The binding site on this bacterial DUF29 domain-containing protein poses a problem of mixed chemistry. Its largely helical surface sets valines and tyrosines beside polar groups and several glutamates, so a partner must cover greasy patches while satisfying nearby charges and hydrogen-bonding groups.

Target sequence: MEEAEEGLEALLQSMSKQERRATQSQLIRLMKHIIKWKSQPERRSVSWAVSIANARYEILETQEYEPSITDDVIRALWERAFKQAQKEAEIEMQKKSAIQSLSWDEVFNEDYTLANNE

Starting binder, an 85-residue minibinder: MASEDYRDLLRRLERKLEEIDELPPEERLEEAERYSRQAKSTRARLKRRLRHQRFSRRARRRIKRILFVIEALDEIVRQLRRRAR

Backbone model:
Amino acid sequence: MEEAEEGLEALLQSMSKQERRATQSQLIRLMKHIIKWKSQPERRSVSWAVSIANARYEILETQEYEPSITDDVIRALWERAFKQAQKEAEIEMQKKSAIQSLSWDEVFNEDYTLANNE
Amino acid sequence: MASEDYRDLLRRLERKLEEIDELPPEERLEEAERYSRQAKSTRARLKRRLRHQRFSRRARRRIKRILFVIEALDEIVRQLRRRAR
């Protein structure tokens, strides 16, 4: 009985860890595309706008279904996610990023869409 | 079907958009047009399902996100056609 309960708790903990890793992955994806958007305005694309919008949506949806992934959890992941996103963006851009940080508003609230005449 | 199946489809479509963006410029239009043609039946089927079937809230949201990505693919095709003239 106790071993069965411990097995269930380990499974639930593993599921929460999986959602935390998924959230971190989406945060890295989101930050990477914002870094590229701000660094390469001439290369802005519908694909980048979609990536930003969908990554935001996935994080918010995950928080609805896994309430333990709070905004404070996202803030705890922030520095590591940013450093990884910066590294990945620099590889893809083939140059160093001038962006040294991103604010919460830049990541979750700022509008990243293409205007038709741009 | 299950919400997880729509999650997988969404990820595959998002990856395809990025793959098209990563192609050499001269190859993007043909690949985007090919995938846009393949997505037409998927779009029609998903719109019909939204009208006529019940879905969990999560699955319904994912279907709407899939339709959003397919619309983005059509916009990519339109932009590439304008540039190619």

All structures and binding outcomes here are computed predictions, with no laboratory measurement behind them. Each variant is made from the best design so far and compared with it. Mutations always refer to the binder.

## Variant 1

Q: Binder R65, in helix 3, hydrogen-bonds to target N54 and rests against Y57. What does R65Q do?

A: Predicted affinity is about unchanged, and the starting design stays. Glutamine keeps the Y57 contact but loses the hydrogen bond. A new salt bridge from binder R62 to target E58 may compensate.

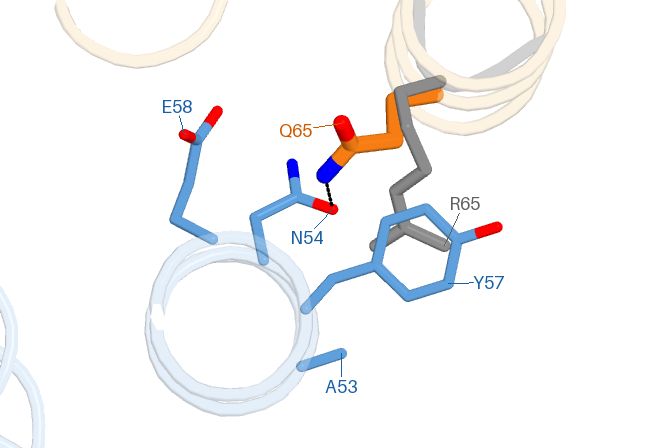
R65Q near target N54 and Y57, with the old side chain gray, the new one orange and target residues blue. Dashes in these pictures mark polar contacts in a single prediction; a bond that most other predictions lack is treated as absent in the text.

## Variant 2

Q: In helix 1, R11 grazes target Q26 and E18 hydrogen-bonds to target S51. How do R11E and E18K fare together?

A: Predicted affinity falls sharply, and no reliable binding arrangement emerges. These charge reversals may clash with the target's charge pattern, but their effects cannot be separated.

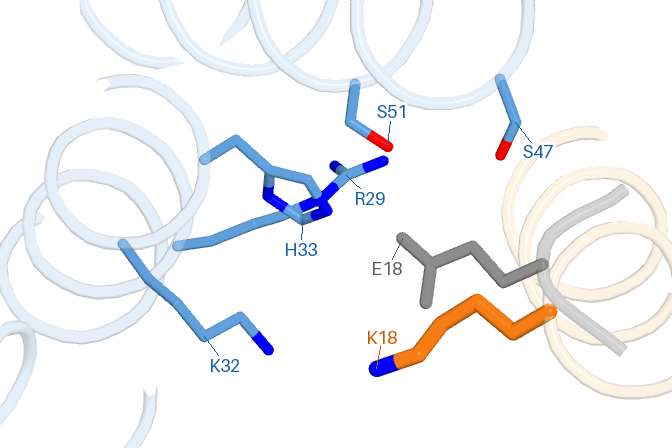
E18K overlaid on the earlier pose, near target R29, H33 and S51.

## Variant 3

Q: R61, in helix 3, lies against target Y57 and pairs with E64, while R65 contacts target N54 and Y57. What follows from R61P with R65K?

A: The pair is predicted to impair binding. Lysine touches target N54 and Y57 and bridges to E58 and E61, but proline only brushes target E61. It forfeits the arginine's contacts and may distort the helix.

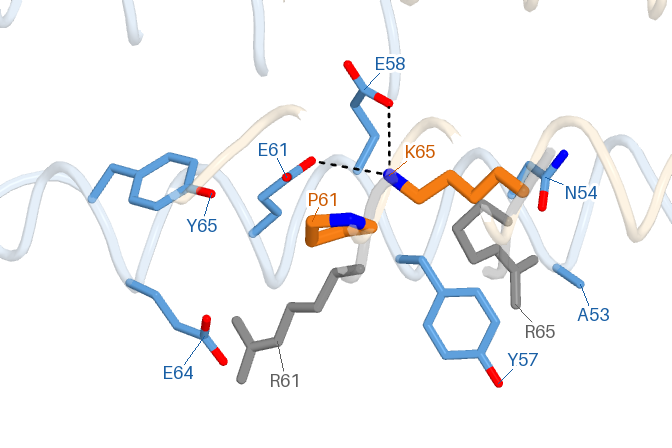
R61P and R65K near target Y57, E58, E61 and E64.

## Variant 4

Q: E18 bonds to target S51, and Q79, in helix 3, skims target V46 and L114. What about E18K with Q79E?

A: This variant comes out behind in the prediction. Lysine only grazes target S47 and E92, and glutamate finds no stable partner. Losing the S51 bond may contribute.

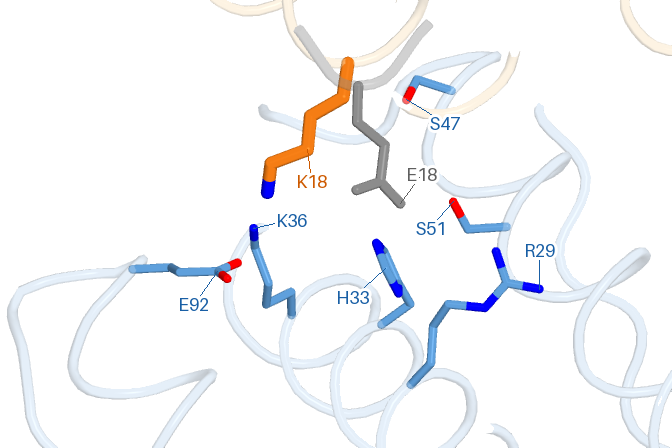
E18K near target S47, S51 and E92.

## Variant 5

Q: In helix 3, R58 pairs with target E61, packs against Y65 and makes a backbone hydrogen bond with it. F68 covers target V50. How do R58S and F68R perform?

A: They are predicted to impair binding severely, leaving the binder's placement uncertain. Serine is probably too short to replace arginine, and a charge likely suits V50 poorly. Either could be responsible.

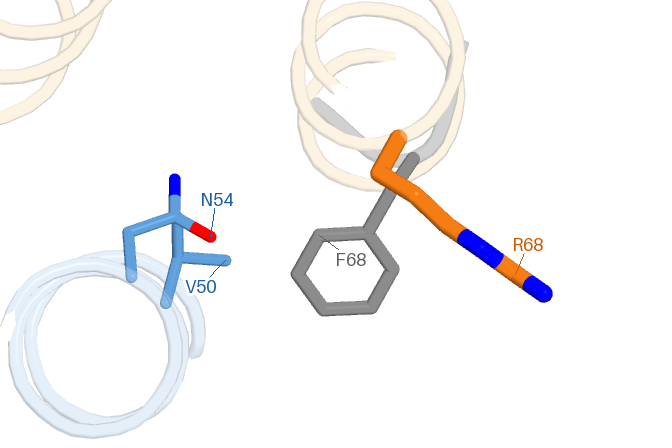
F68R overlaid on the earlier pose, near target V50 and N54.

## Variant 6

Q: In helix 1, R7 forms a salt bridge with target E58, and D21 sits against target S47. What happens with R7A and D21V?

A: Predicted affinity drops steeply, with no dependable docking. Alanine cannot form the bridge, and valine may be a poor neighbor for the target's serines.

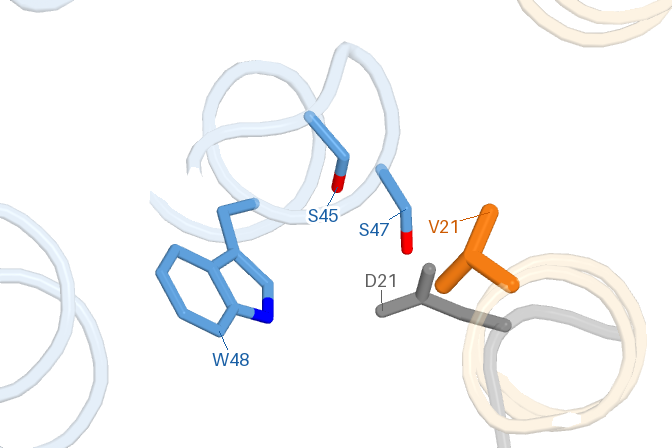
D21V near target S45, S47 and W48.

## Variant 7

Q: E14, in helix 1, pairs with target R29, and both bonds to and packs against N54. D21 touches target S47. What do E14P and D21G do?

A: The variant finishes far behind in the prediction, without a trustworthy pose. Both acidic groups are gone, and proline and glycine may each unsettle the helix.

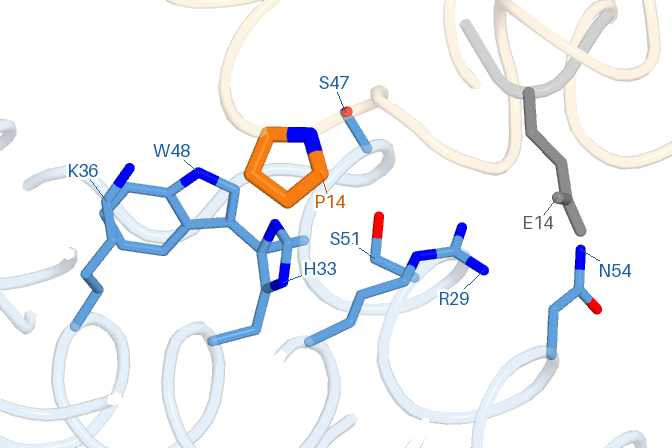
E14P overlaid on the earlier pose, near target R29 and N54.

## Variant 8

Q: R7 pairs with target E58, and R65 contacts target N54 and Y57. How does R7F combine with R65Q?

A: Predicted affinity falls. Phenylalanine hardly reaches target E58, glutamine keeps only Y57, and binder E18 loses its bond to target S51. Since R65Q alone was neutral, R7F is the likelier cause, even though binder R62 again pairs with target E58.

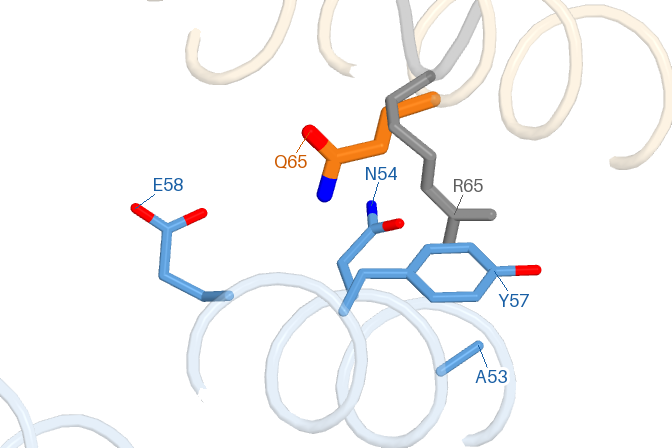
R65Q near target N54, Y57 and E58.

## Variant 9

Q: D21 rests against target S47. What is the effect of D21F alone?

A: This mutation is predicted to impair binding greatly, and no convincing complex forms. The position seems to favor a small polar group over a bulky hydrophobic ring.

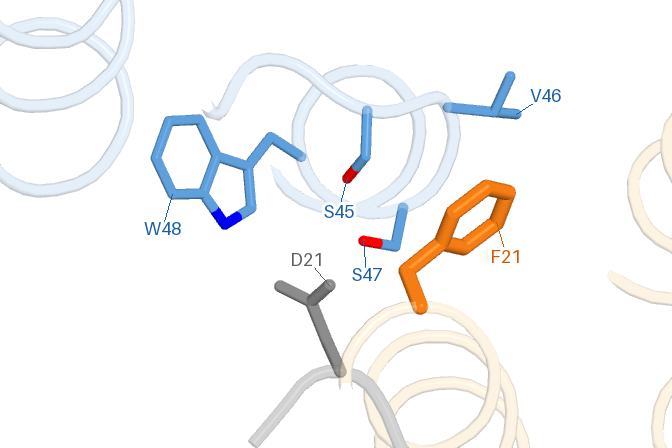
D21F near target S45, V46, S47 and W48.

## Variant 10

Q: E18 bonds to target S51, while A72, in helix 3, lightly touches target V46 and V50. What about E18Q with A72G?

A: The pair comes out behind in the prediction. Glutamine merely brushes target S47, glycine grazes only V46, and binder R65 loses its bond to target N54. Lost hydrogen bonds or a looser helix could explain this.

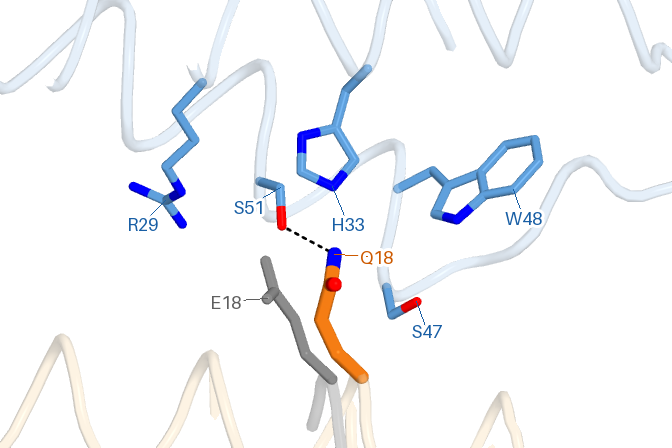
E18Q near target H33, S47 and S51.

## Variant 11

Q: L17, in helix 1, lies against target V50, and R65 contacts target N54 and Y57. How do L17Q and R65S fare?

A: Predicted affinity plunges, and the binder's position becomes unclear. Glutamine is probably a poorer cover for V50, and serine may fall short of Y57.

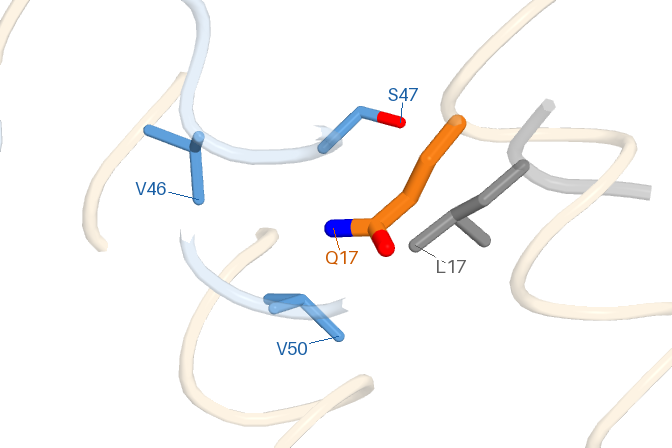
L17Q near target V46, S47 and V50.

## Variant 12

Q: R65 bonds to target N54 and leans on Y57. What does R65T do?

A: The variant lands far behind in the prediction, with no reliable pose. Glutamine was tolerated here, so lost charge is an unlikely explanation. Short, branched threonine may lack the reach and suit the helix less well.

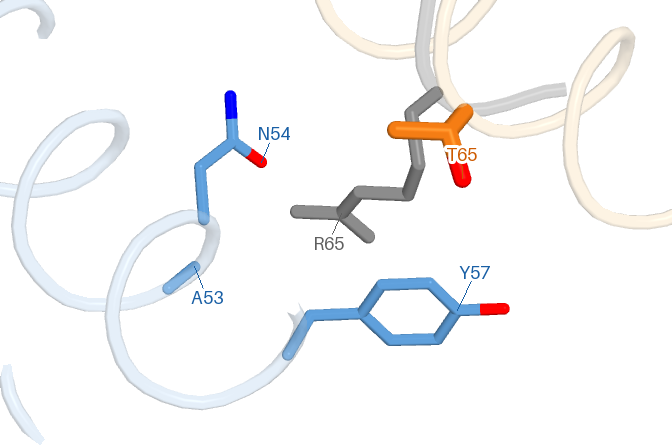
R65T overlaid on the earlier pose, near target A53, N54 and Y57.

## Variant 13

Q: R58 pairs with target E61 and both packs and bonds with Y65. What follows from R58I?

A: It is predicted to impair binding. Isoleucine retains only the packing against target Y65, while binder R65 trades its bond to target N54 for bridges to E58 and E61. Hydrophobic contact alone seems insufficient here.

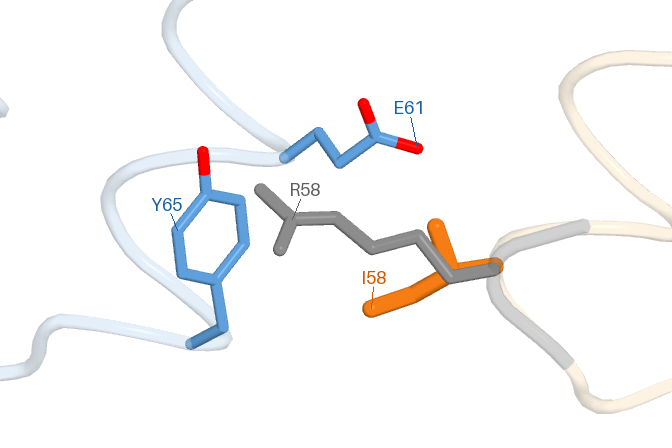
R58I near target E61 and Y65.

## Variant 14

Q: V69, in helix 3, makes glancing contact with target V50 and N54. What happens with V69T?

A: Predicted affinity rises sharply, and this becomes the best design so far. Threonine hydrogen-bonds to target N54. Binder R58 gains a bridge to target E19, though binder E18 loses target S51. Exchanging a methyl for a hydroxyl probably satisfies the asparagine with little change in shape.

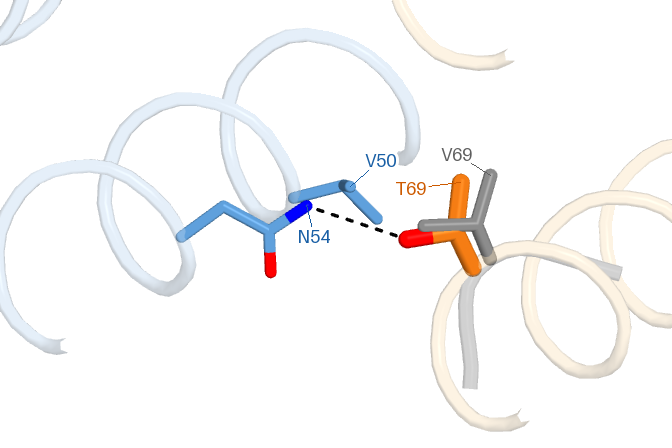
V69T near target V50 and N54.

## Variant 15

Q: R61 contacts target Y57 and E64, and Q79 skims target V46 and L114. With T69 in place, what do R61G and Q79I do?

A: They are predicted to improve binding, and both are carried forward. Glycine makes a backbone hydrogen bond with target Y57, while isoleucine's contacts remain faint. Binder R57 takes over target E64, and binder E18 regains target S51, though binder F68 leaves target V50. Removing bulk may let the helix settle closer, but neither mutation is tested alone.

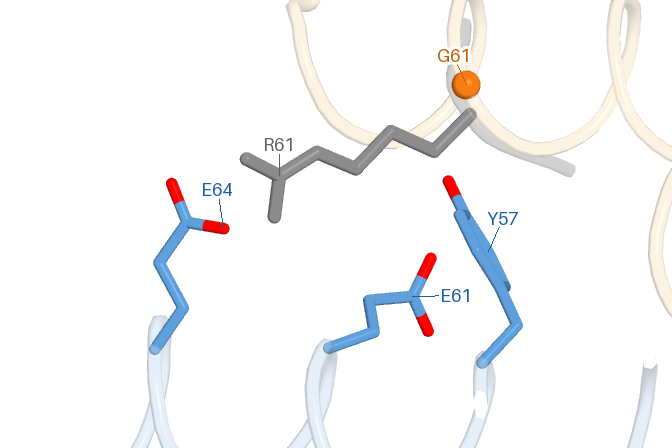
R61G near target Y57, E61 and E64.

## Variant 16

Q: In helix 3, R57 now pairs with target E64, while R65 bonds to target N54 and packs against N54 and Y57. How do R57M and R65Q perform?

A: The variant comes out ahead in the prediction, and both are kept. Methionine lies against target Y65. Glutamine hydrogen-bonds to target N54, including its backbone, and E58, while touching Y57. Binder F68 returns to target V50, though binder G61 loses its bond. Earlier mutations may have repositioned the once-neutral glutamine, or methionine may supply the gain.

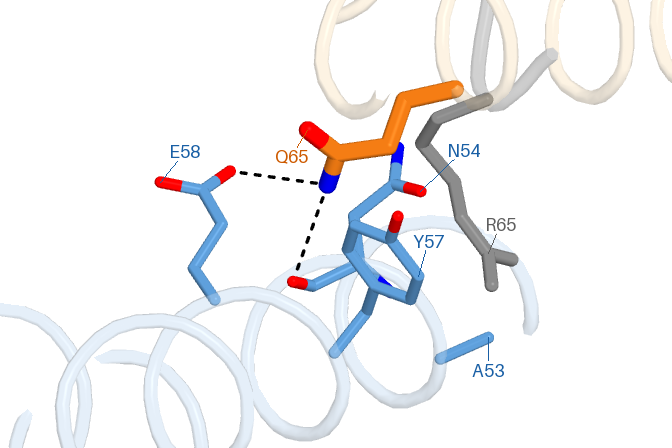
R65Q near target A53, N54, Y57 and E58.

## What the target wants

The best design overall carries R57M, R61G, R65Q, V69T and Q79I, and is predicted to bind far better than the start.

Final sequence: MASEDYRDLLRRLERKLEEIDELPPEERLEEAERYSRQAKSTRARLKRRLRHQRFSMRARGRIKQILFTIEALDEIVRILRRRAR

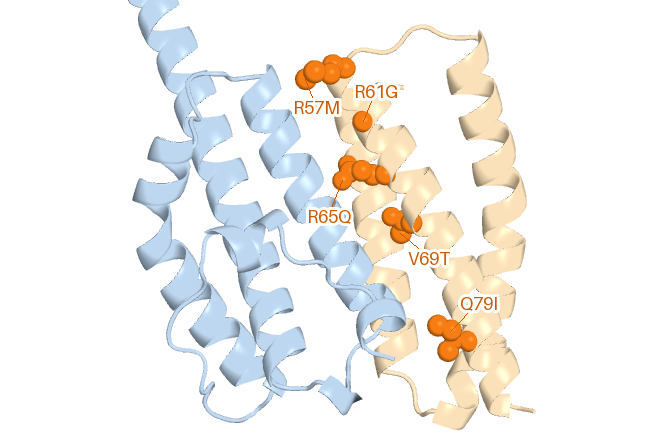
The final complex, with the target pale blue, the binder pale orange and changed side chains as orange spheres.

The predictions favor hydrogen-bonding partners around target N54, supplied by binder E14, Q65 and T69. The hydroxyl at 69 is the clearest individual gain. Hydrophobic side chains flank this center: binder F68 on target V50 and A53, binder I76 on target V46, and binder M57 on target Y65.

Charges should complement the target, with binder R58 meeting target E19 and E61, binder R62 meeting target E61, and binder E14 meeting target R29. Binder E18 and D21 end up hydrogen-bonded to target H33 and S45, respectively.

The predictions disfavor phenylalanine at binder position 21, isoleucine at 58 and threonine at 65. Less certainly, since these came in pairs, they argue against helix prolines, removing R7, replacing E18, and polar substitutes for L17 or F68.